# A nanobody against the SIS domain of a glutamine–fructose-6-phosphate aminotransferase

The binder covers a mostly helical face of the SIS domain of *Gluconobacter oxydans* glutamine–fructose-6-phosphate aminotransferase (isomerizing), where aromatic and aliphatic side chains lie beside charged ones. All structures and outcomes here are computed predictions, and none is measured.

Target sequence: MPFDPAQVPRITITACGSAYYAGMVGRYWLESLARIPVEIDVASEMRYREPPQPDKGVALLISQSGETADTLGVLRSLKKAGQSIVSVLNVEHSTMGRESDLVLGMDAGPEISVASTKAFTAQLSVLAALAIDFARARGT

Starting nanobody: QVQLQESGGGLVQAGGSLRLSCAASGNLDINSVVGWYRQAPGKEREFVAGIDRRSSGYADSVKGRFTISRDNAKNTVYLQMNSLKPEDTAVYYCAAYDPPSIEEYWGQGTQVTVSS

Numbering is sequential along each chain and follows no antibody scheme. Every substitution is in the binder, and each variant is compared with its parent, the best design so far.

## 1. G50N, Y97L, P99W

Predicted affinity decreases following G50N, Y97L and P99W. In the parent, CDR2 Gly50 grazes target Tyr21 and Met24. In CDR3, Tyr97 rests on target Val25, Trp29 and Leu124, while Pro99 meets Val25, Tyr28 and Trp29 and hydrogen-bonds to Trp29 through its backbone. The variant has no reliable pose, so its contacts are unknown and no single substitution can be blamed.

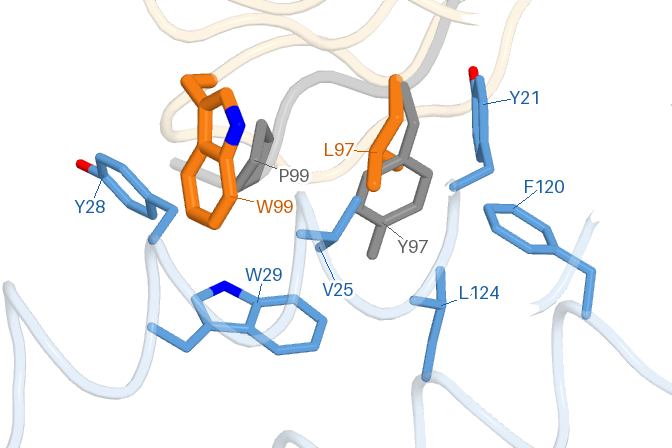
Y97L and P99W laid onto the parent's pose near target Val25, Tyr28 and Trp29, with old side chains gray, new ones orange and target residues blue. Dashes in these pictures mark polar contacts in a single prediction; only those that persist from model to model count as bonds in the text.

## 2. P99R

When P99R is applied alone, contact with the target should weaken. The model no longer places the binder with confidence. Arginine's charge is plausibly a poor match for the largely nonpolar patch of target Val25, Tyr28 and Trp29 that proline covers.

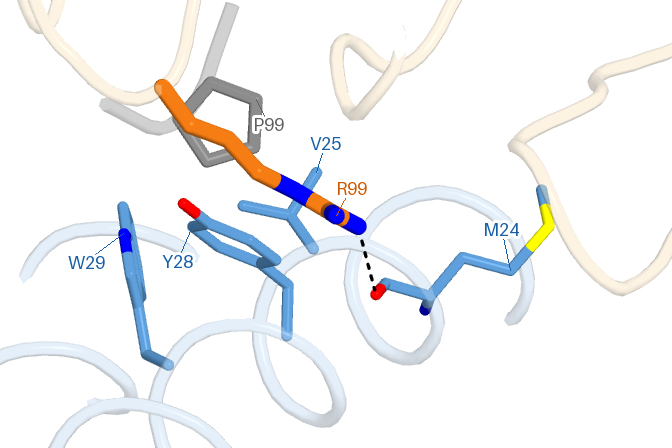
P99R beside target Val25, Tyr28 and Trp29.

## 3. N31I

N31I is a predicted loss for binding. CDR1 Asn31 lies against target Tyr28, and with isoleucine the pose becomes uncertain. An aromatic neighbour evidently does not guarantee that a hydrophobic residue will fit, and the small polar amide may matter here.

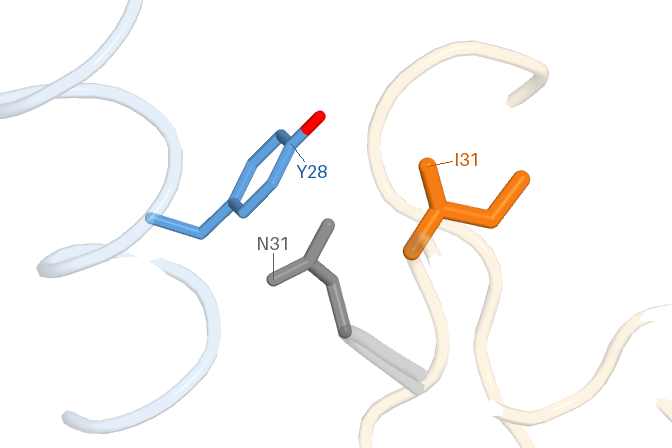
N31I beside target Tyr28.

## 4. V33F, D52G, R54Q

V33F, D52G and R54Q leave the nanobody a weaker predicted binder, with no dependable pose. In the parent, CDR1 Val33 nestles against target Tyr21, Met24 and Val25, its backbone hydrogen-bonded to Tyr21. CDR2 Asp52 and Arg54 form salt bridges with target Arg27 and Glu31, respectively. Removing those charges or crowding position 33 could each explain the result.

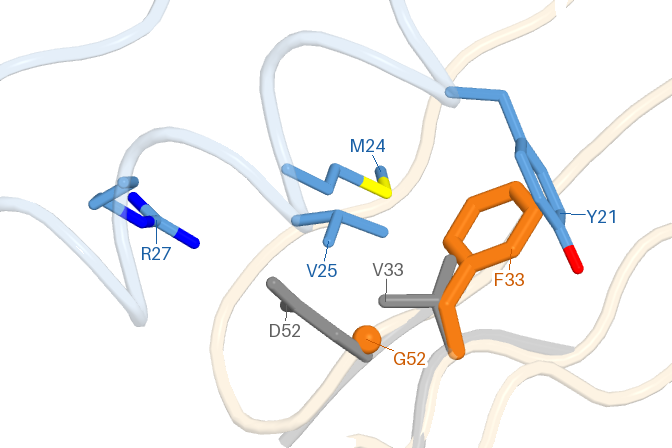
V33F and D52G laid onto the parent's pose near target Tyr21, Met24, Val25 and Arg27.

## 5. D52W

Following D52W, the target is expected to be bound worse than by the parent. Asp52 touches target Met24 as well as pairing with Arg27. Tryptophan adds bulk and cannot form the salt bridge, and no convincing pose emerges. Together with the previous variant, this suggests that the carboxylate matters.

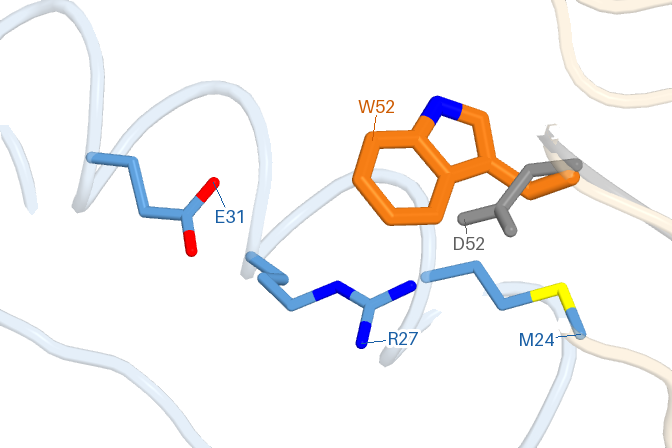
D52W laid onto the parent's pose near target Met24, Arg27 and Glu31.

## 6. S55V, Y97L, P100Y

For predicted binding, S55V, Y97L and P100Y together are detrimental. Valine lacks the hydroxyl of CDR2 Ser55, which hydrogen-bonds to target Arg27. In CDR3, leucine removes the ring at 97, and tyrosine replaces a rigid proline lying on target Tyr28. The pose is unresolved and the effects cannot be separated.

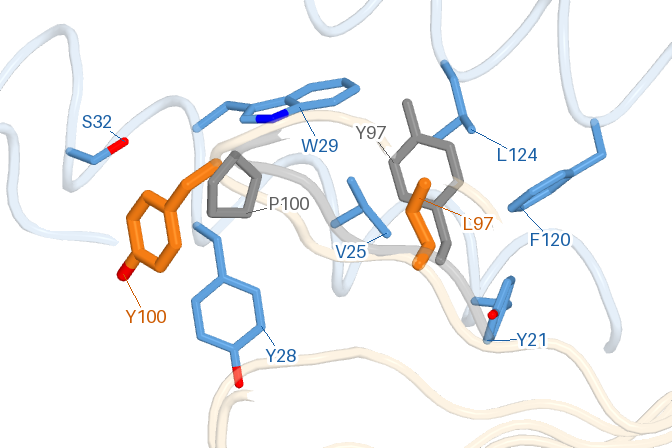
Y97L and P100Y near target Val25, Tyr28, Trp29 and Leu124.

## 7. V33I, I51M, Y97L

Computed affinity falls with V33I, I51M and Y97L, and the binder's placement is again uncertain. Isoleucine enlarges the well-packed Val33, while CDR2 Ile51 only brushes target Met24 in the parent. Y97L recurs in unfavorable variants, which suggests that the ring matters, but it is never tested alone.

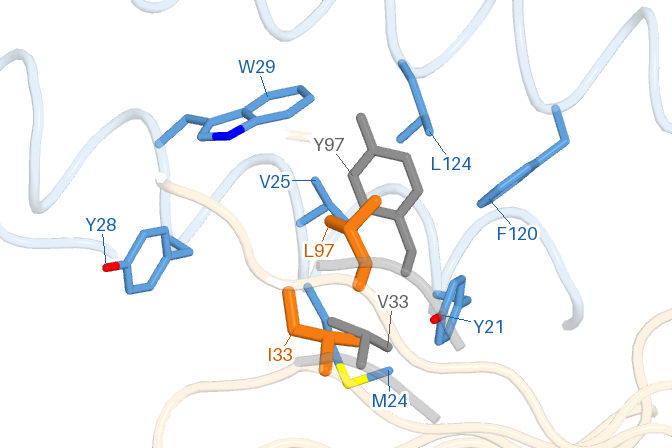
Y97L and V33I near target Tyr21, Met24, Val25 and Trp29.

## 8. R54N, G57L, A96I

With R54N, G57L and A96I, binding should weaken. Asparagine gives up the salt bridge from position 54 to target Glu31. CDR2 Gly57 skims target Tyr20 and Met24, and CDR3 Ala96 skims Tyr21. Light contact need not mean spare room, although without a trustworthy pose crowding remains a guess.

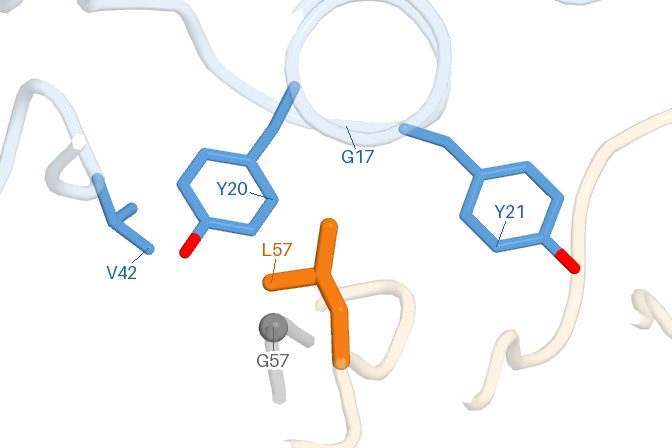
G57L near target Gly17, Tyr20, Tyr21 and Val42.

## 9. R54K, S55D, P99F

R54K, S55D and P99F are a large predicted gain for binding. Lys54 keeps the salt bridge to target Glu31 and still lies along Arg27, without the close approach of like charges seen with Arg54. Asp55 turns serine's hydrogen bond with target Arg27 into a salt bridge. Phe99 covers target Val25, Tyr28 and Trp29, though the backbone bond to Trp29 goes, as does the contact of binder Pro100 with Tyr28.

Elsewhere, framework Asp60 gains a hydrogen bond to target Ser44, and the Tyr97 backbone gains one to target Tyr21. Better charge matching and aromatic packing probably both help, but neither is isolated. This variant becomes the parent.

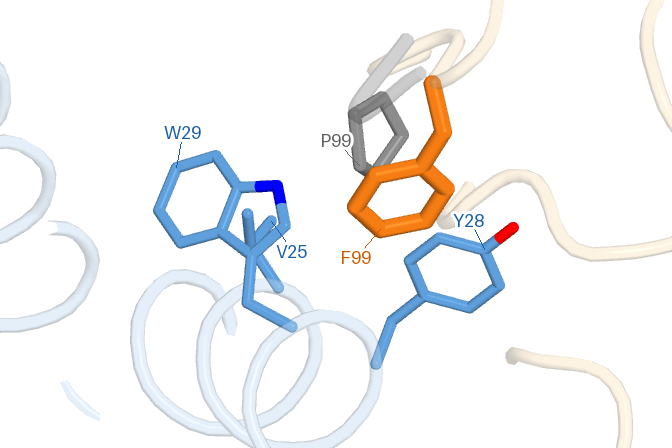
P99F beside target Val25, Tyr28 and Trp29.

## 10. V34F, Y58S, I102L

V34F, Y58S and I102L make the nanobody a stronger predicted binder. CDR1 position 34 and CDR2 position 58 stay in marginal contact with target Tyr21 and Val42, respectively. CDR3 Leu102 just reaches target Trp29, where isoleucine has no steady contact. The binder's Gly57 backbone gains a hydrogen bond to target Tyr20, so the benefit may come indirectly from how the loops sit. All three substitutions are carried forward.

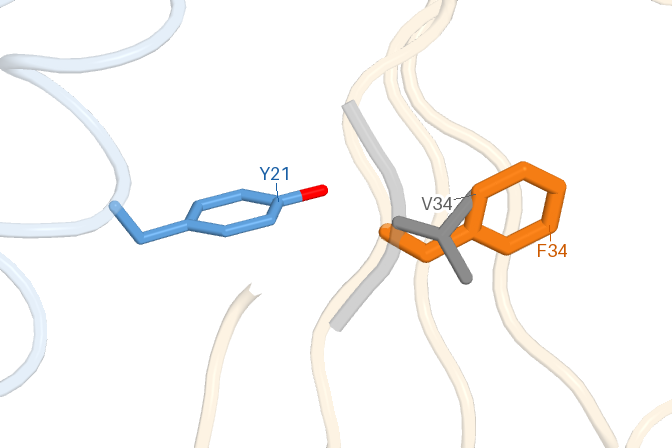
V34F beside target Tyr21.

## 11. S56M

After S56M, the target is predicted to be bound less well than by the parent. CDR2 position 56 keeps its backbone hydrogen bond to target Tyr20, and the longer side chain adds no contact. The contacts do not explain the decline, and Ser56 stays.

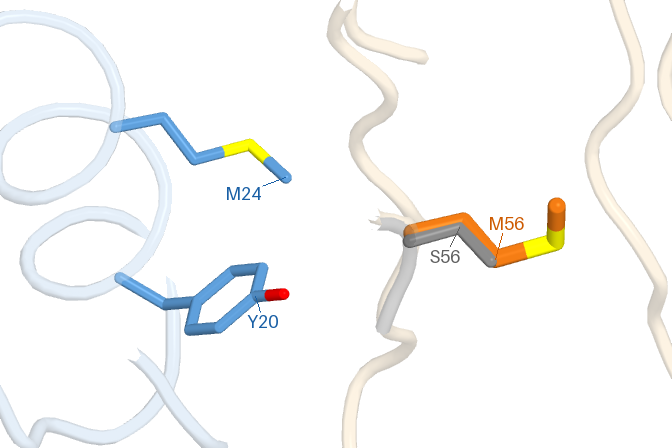
S56M near target Tyr20 and Met24.

## 12. G35Y, S58M, A96Y

As far as predicted binding goes, G35Y, S58M and A96Y are strongly detrimental. The parent's Gly35 (CDR1) and Ala96 both lightly touch target Tyr21, and Ser58 lightly touches Val42. No reliable pose survives. The added tyrosine rings may fill space that target Tyr21 needs, though S58M could also contribute.

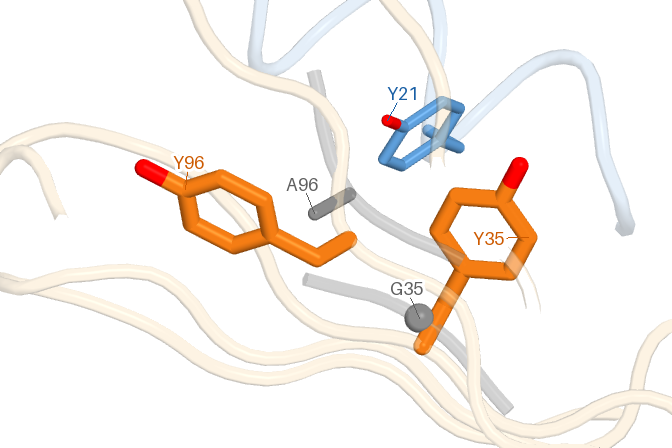
G35Y and A96Y beside target Tyr21.

## 13. E104D

Modelled affinity drops sharply following E104D. CDR3 Glu104 packs against target Phe120, which aspartate hardly reaches. The charge is the same, so the missing methylene is the likely cause.

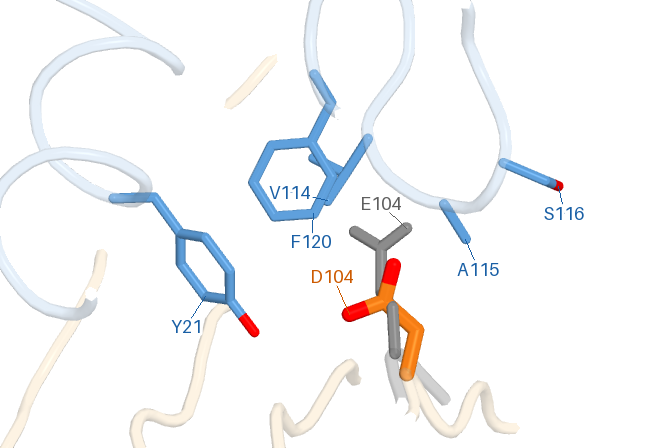
E104D near target Tyr21, Ala115 and Phe120.

## 14. N31F

When N31F is applied, binding should weaken greatly. Phe31 still lies on target Tyr28, but the backbone hydrogen bond from binder Gly57 to target Tyr20 disappears. The larger residue may shift the binder as a whole. As with isoleucine, a hydrophobic replacement for Asn31 does not pay.

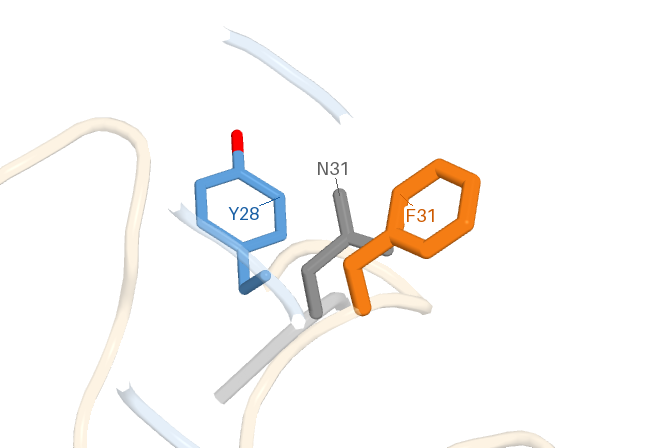
N31F beside target Tyr28.

## 15. E104Q

E104Q is a predicted gain for binding. Gln104 retains the contact with target Phe120, and now also packs against and hydrogen-bonds to Tyr21. Glutamine has glutamate's reach, and its neutral amide, which can donate a hydrogen bond, probably suits these aromatic surroundings better. This variant becomes the parent.

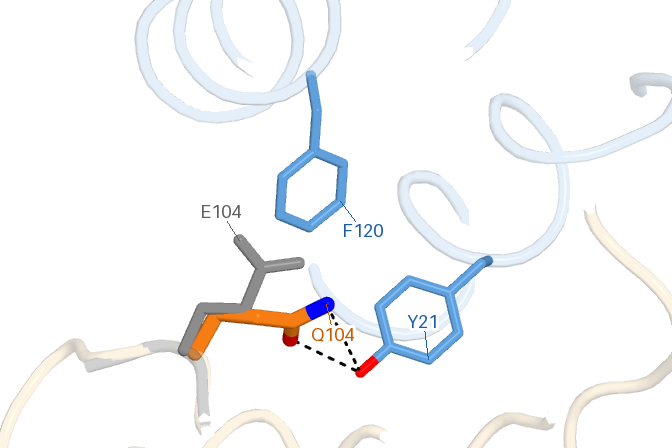
E104Q beside target Tyr21 and Phe120.

## 16. N31F, D55S, F99P

N31F, D55S and F99P leave a much weaker predicted binder. Phe31 stays on target Tyr28. Ser55 offers target Arg27 a hydrogen bond in place of the salt bridge and loses aspartate's contact with Ile40. Pro99 meets target Val25 and Tyr28 but not Trp29.

Binder Pro100 and Leu102 settle on target Tyr28 and Trp29, respectively, while Gly57 loses its bond to target Tyr20 and Gln104 its hold on Tyr21. Since N31F is very unfavorable alone, the cost of the two reversions is unclear.

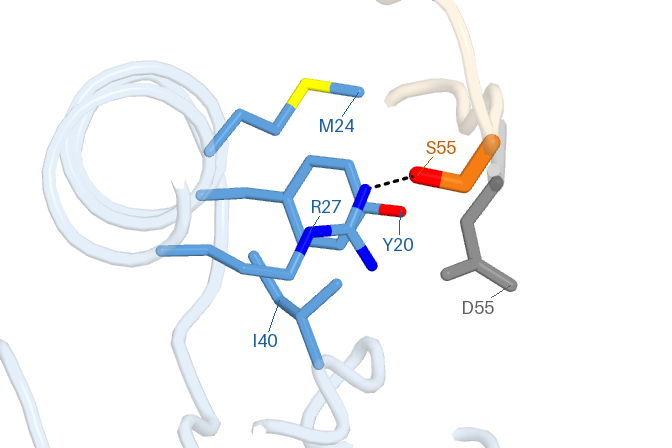
D55S near target Arg27 and Ile40.

## 17. S58A, Y97F, F99T

Following S58A, Y97F and F99T, the target is expected to be bound worse than by the parent. Ala58, like serine, only grazes target Val42. Phe97 keeps the backbone bond to target Tyr21 and the packing on Val25 and Leu124, but trades Trp29 for side contacts with Tyr21 and Phe120. Thr99 reaches only target Tyr28.

Binder Leu102 moves onto target Trp29, and the Gly57 bond to target Tyr20 is lost. Thinner coverage of Val25 and Trp29 is a plausible cause, though no substitution is isolated.

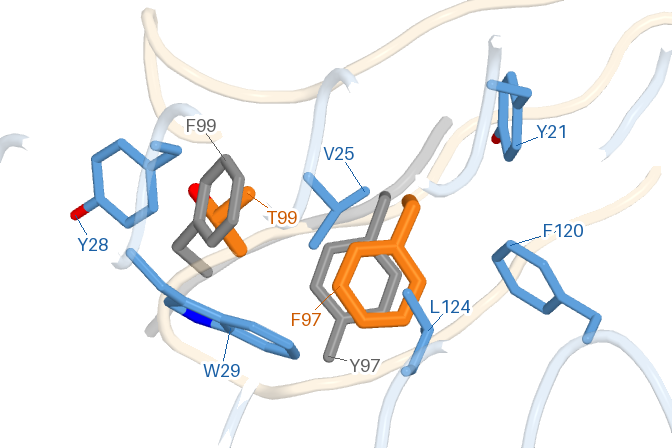
Y97F and F99T near target Val25, Tyr28, Trp29 and Phe120.

## The resulting design

Variant 15 is the best overall, with a confidently modelled interface and far better predicted binding than the start. It carries V34F, R54K, S55D, Y58S, P99F, I102L and E104Q.

Final sequence: QVQLQESGGGLVQAGGSLRLSCAASGNLDINSVFGWYRQAPGKEREFVAGIDRKDSGSADSVKGRFTISRDNAKNTVYLQMNSLKPEDTAVYYCAAYDFPSLEQYWGQGTQVTVSS

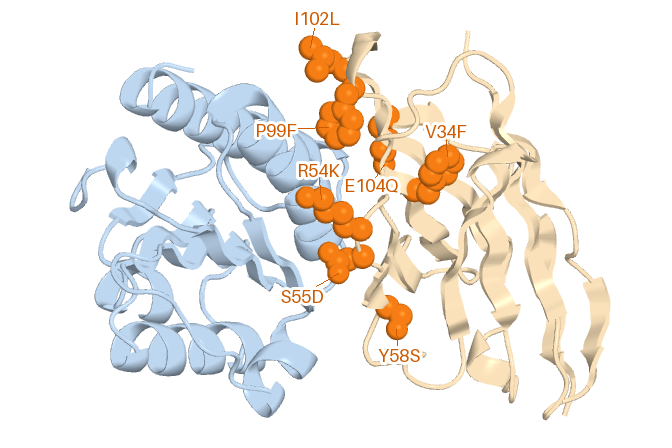
The whole final complex, with the target pale blue, the binder pale orange and side chains that differ from the start as orange spheres.

## What this target wants from a binder

The predictions favor aromatic cover for the target's Val25, Tyr28, Trp29 and Leu124, supplied by binder Tyr97 and Phe99. Target Tyr21 is a hub, contacted by compact Val33, framework Phe47, the Tyr97 backbone and Gln104. Position 104 does best with a neutral amide long enough to reach target Phe120.

Along the charged edge, they favor acidic binder residues at 52 and 55 facing target Arg27, and lysine at 54 facing Glu31. The backbones of binder Ser56 and Gly57 bond to target Tyr20. Framework Glu44, Asp60 and Lys63 add polar links to target Ser113, Ser44 and Glu45, and are untested by substitution.

The predictions argue against hydrophobic replacements for Asn31, tryptophan at 52, methionine at 56, arginine at 99 and aspartate at 104. On weaker evidence from combined substitutions, they also disfavor leucine at 97, an uncharged residue at 54, and added bulk at 33, 35, 50, 57 and 96.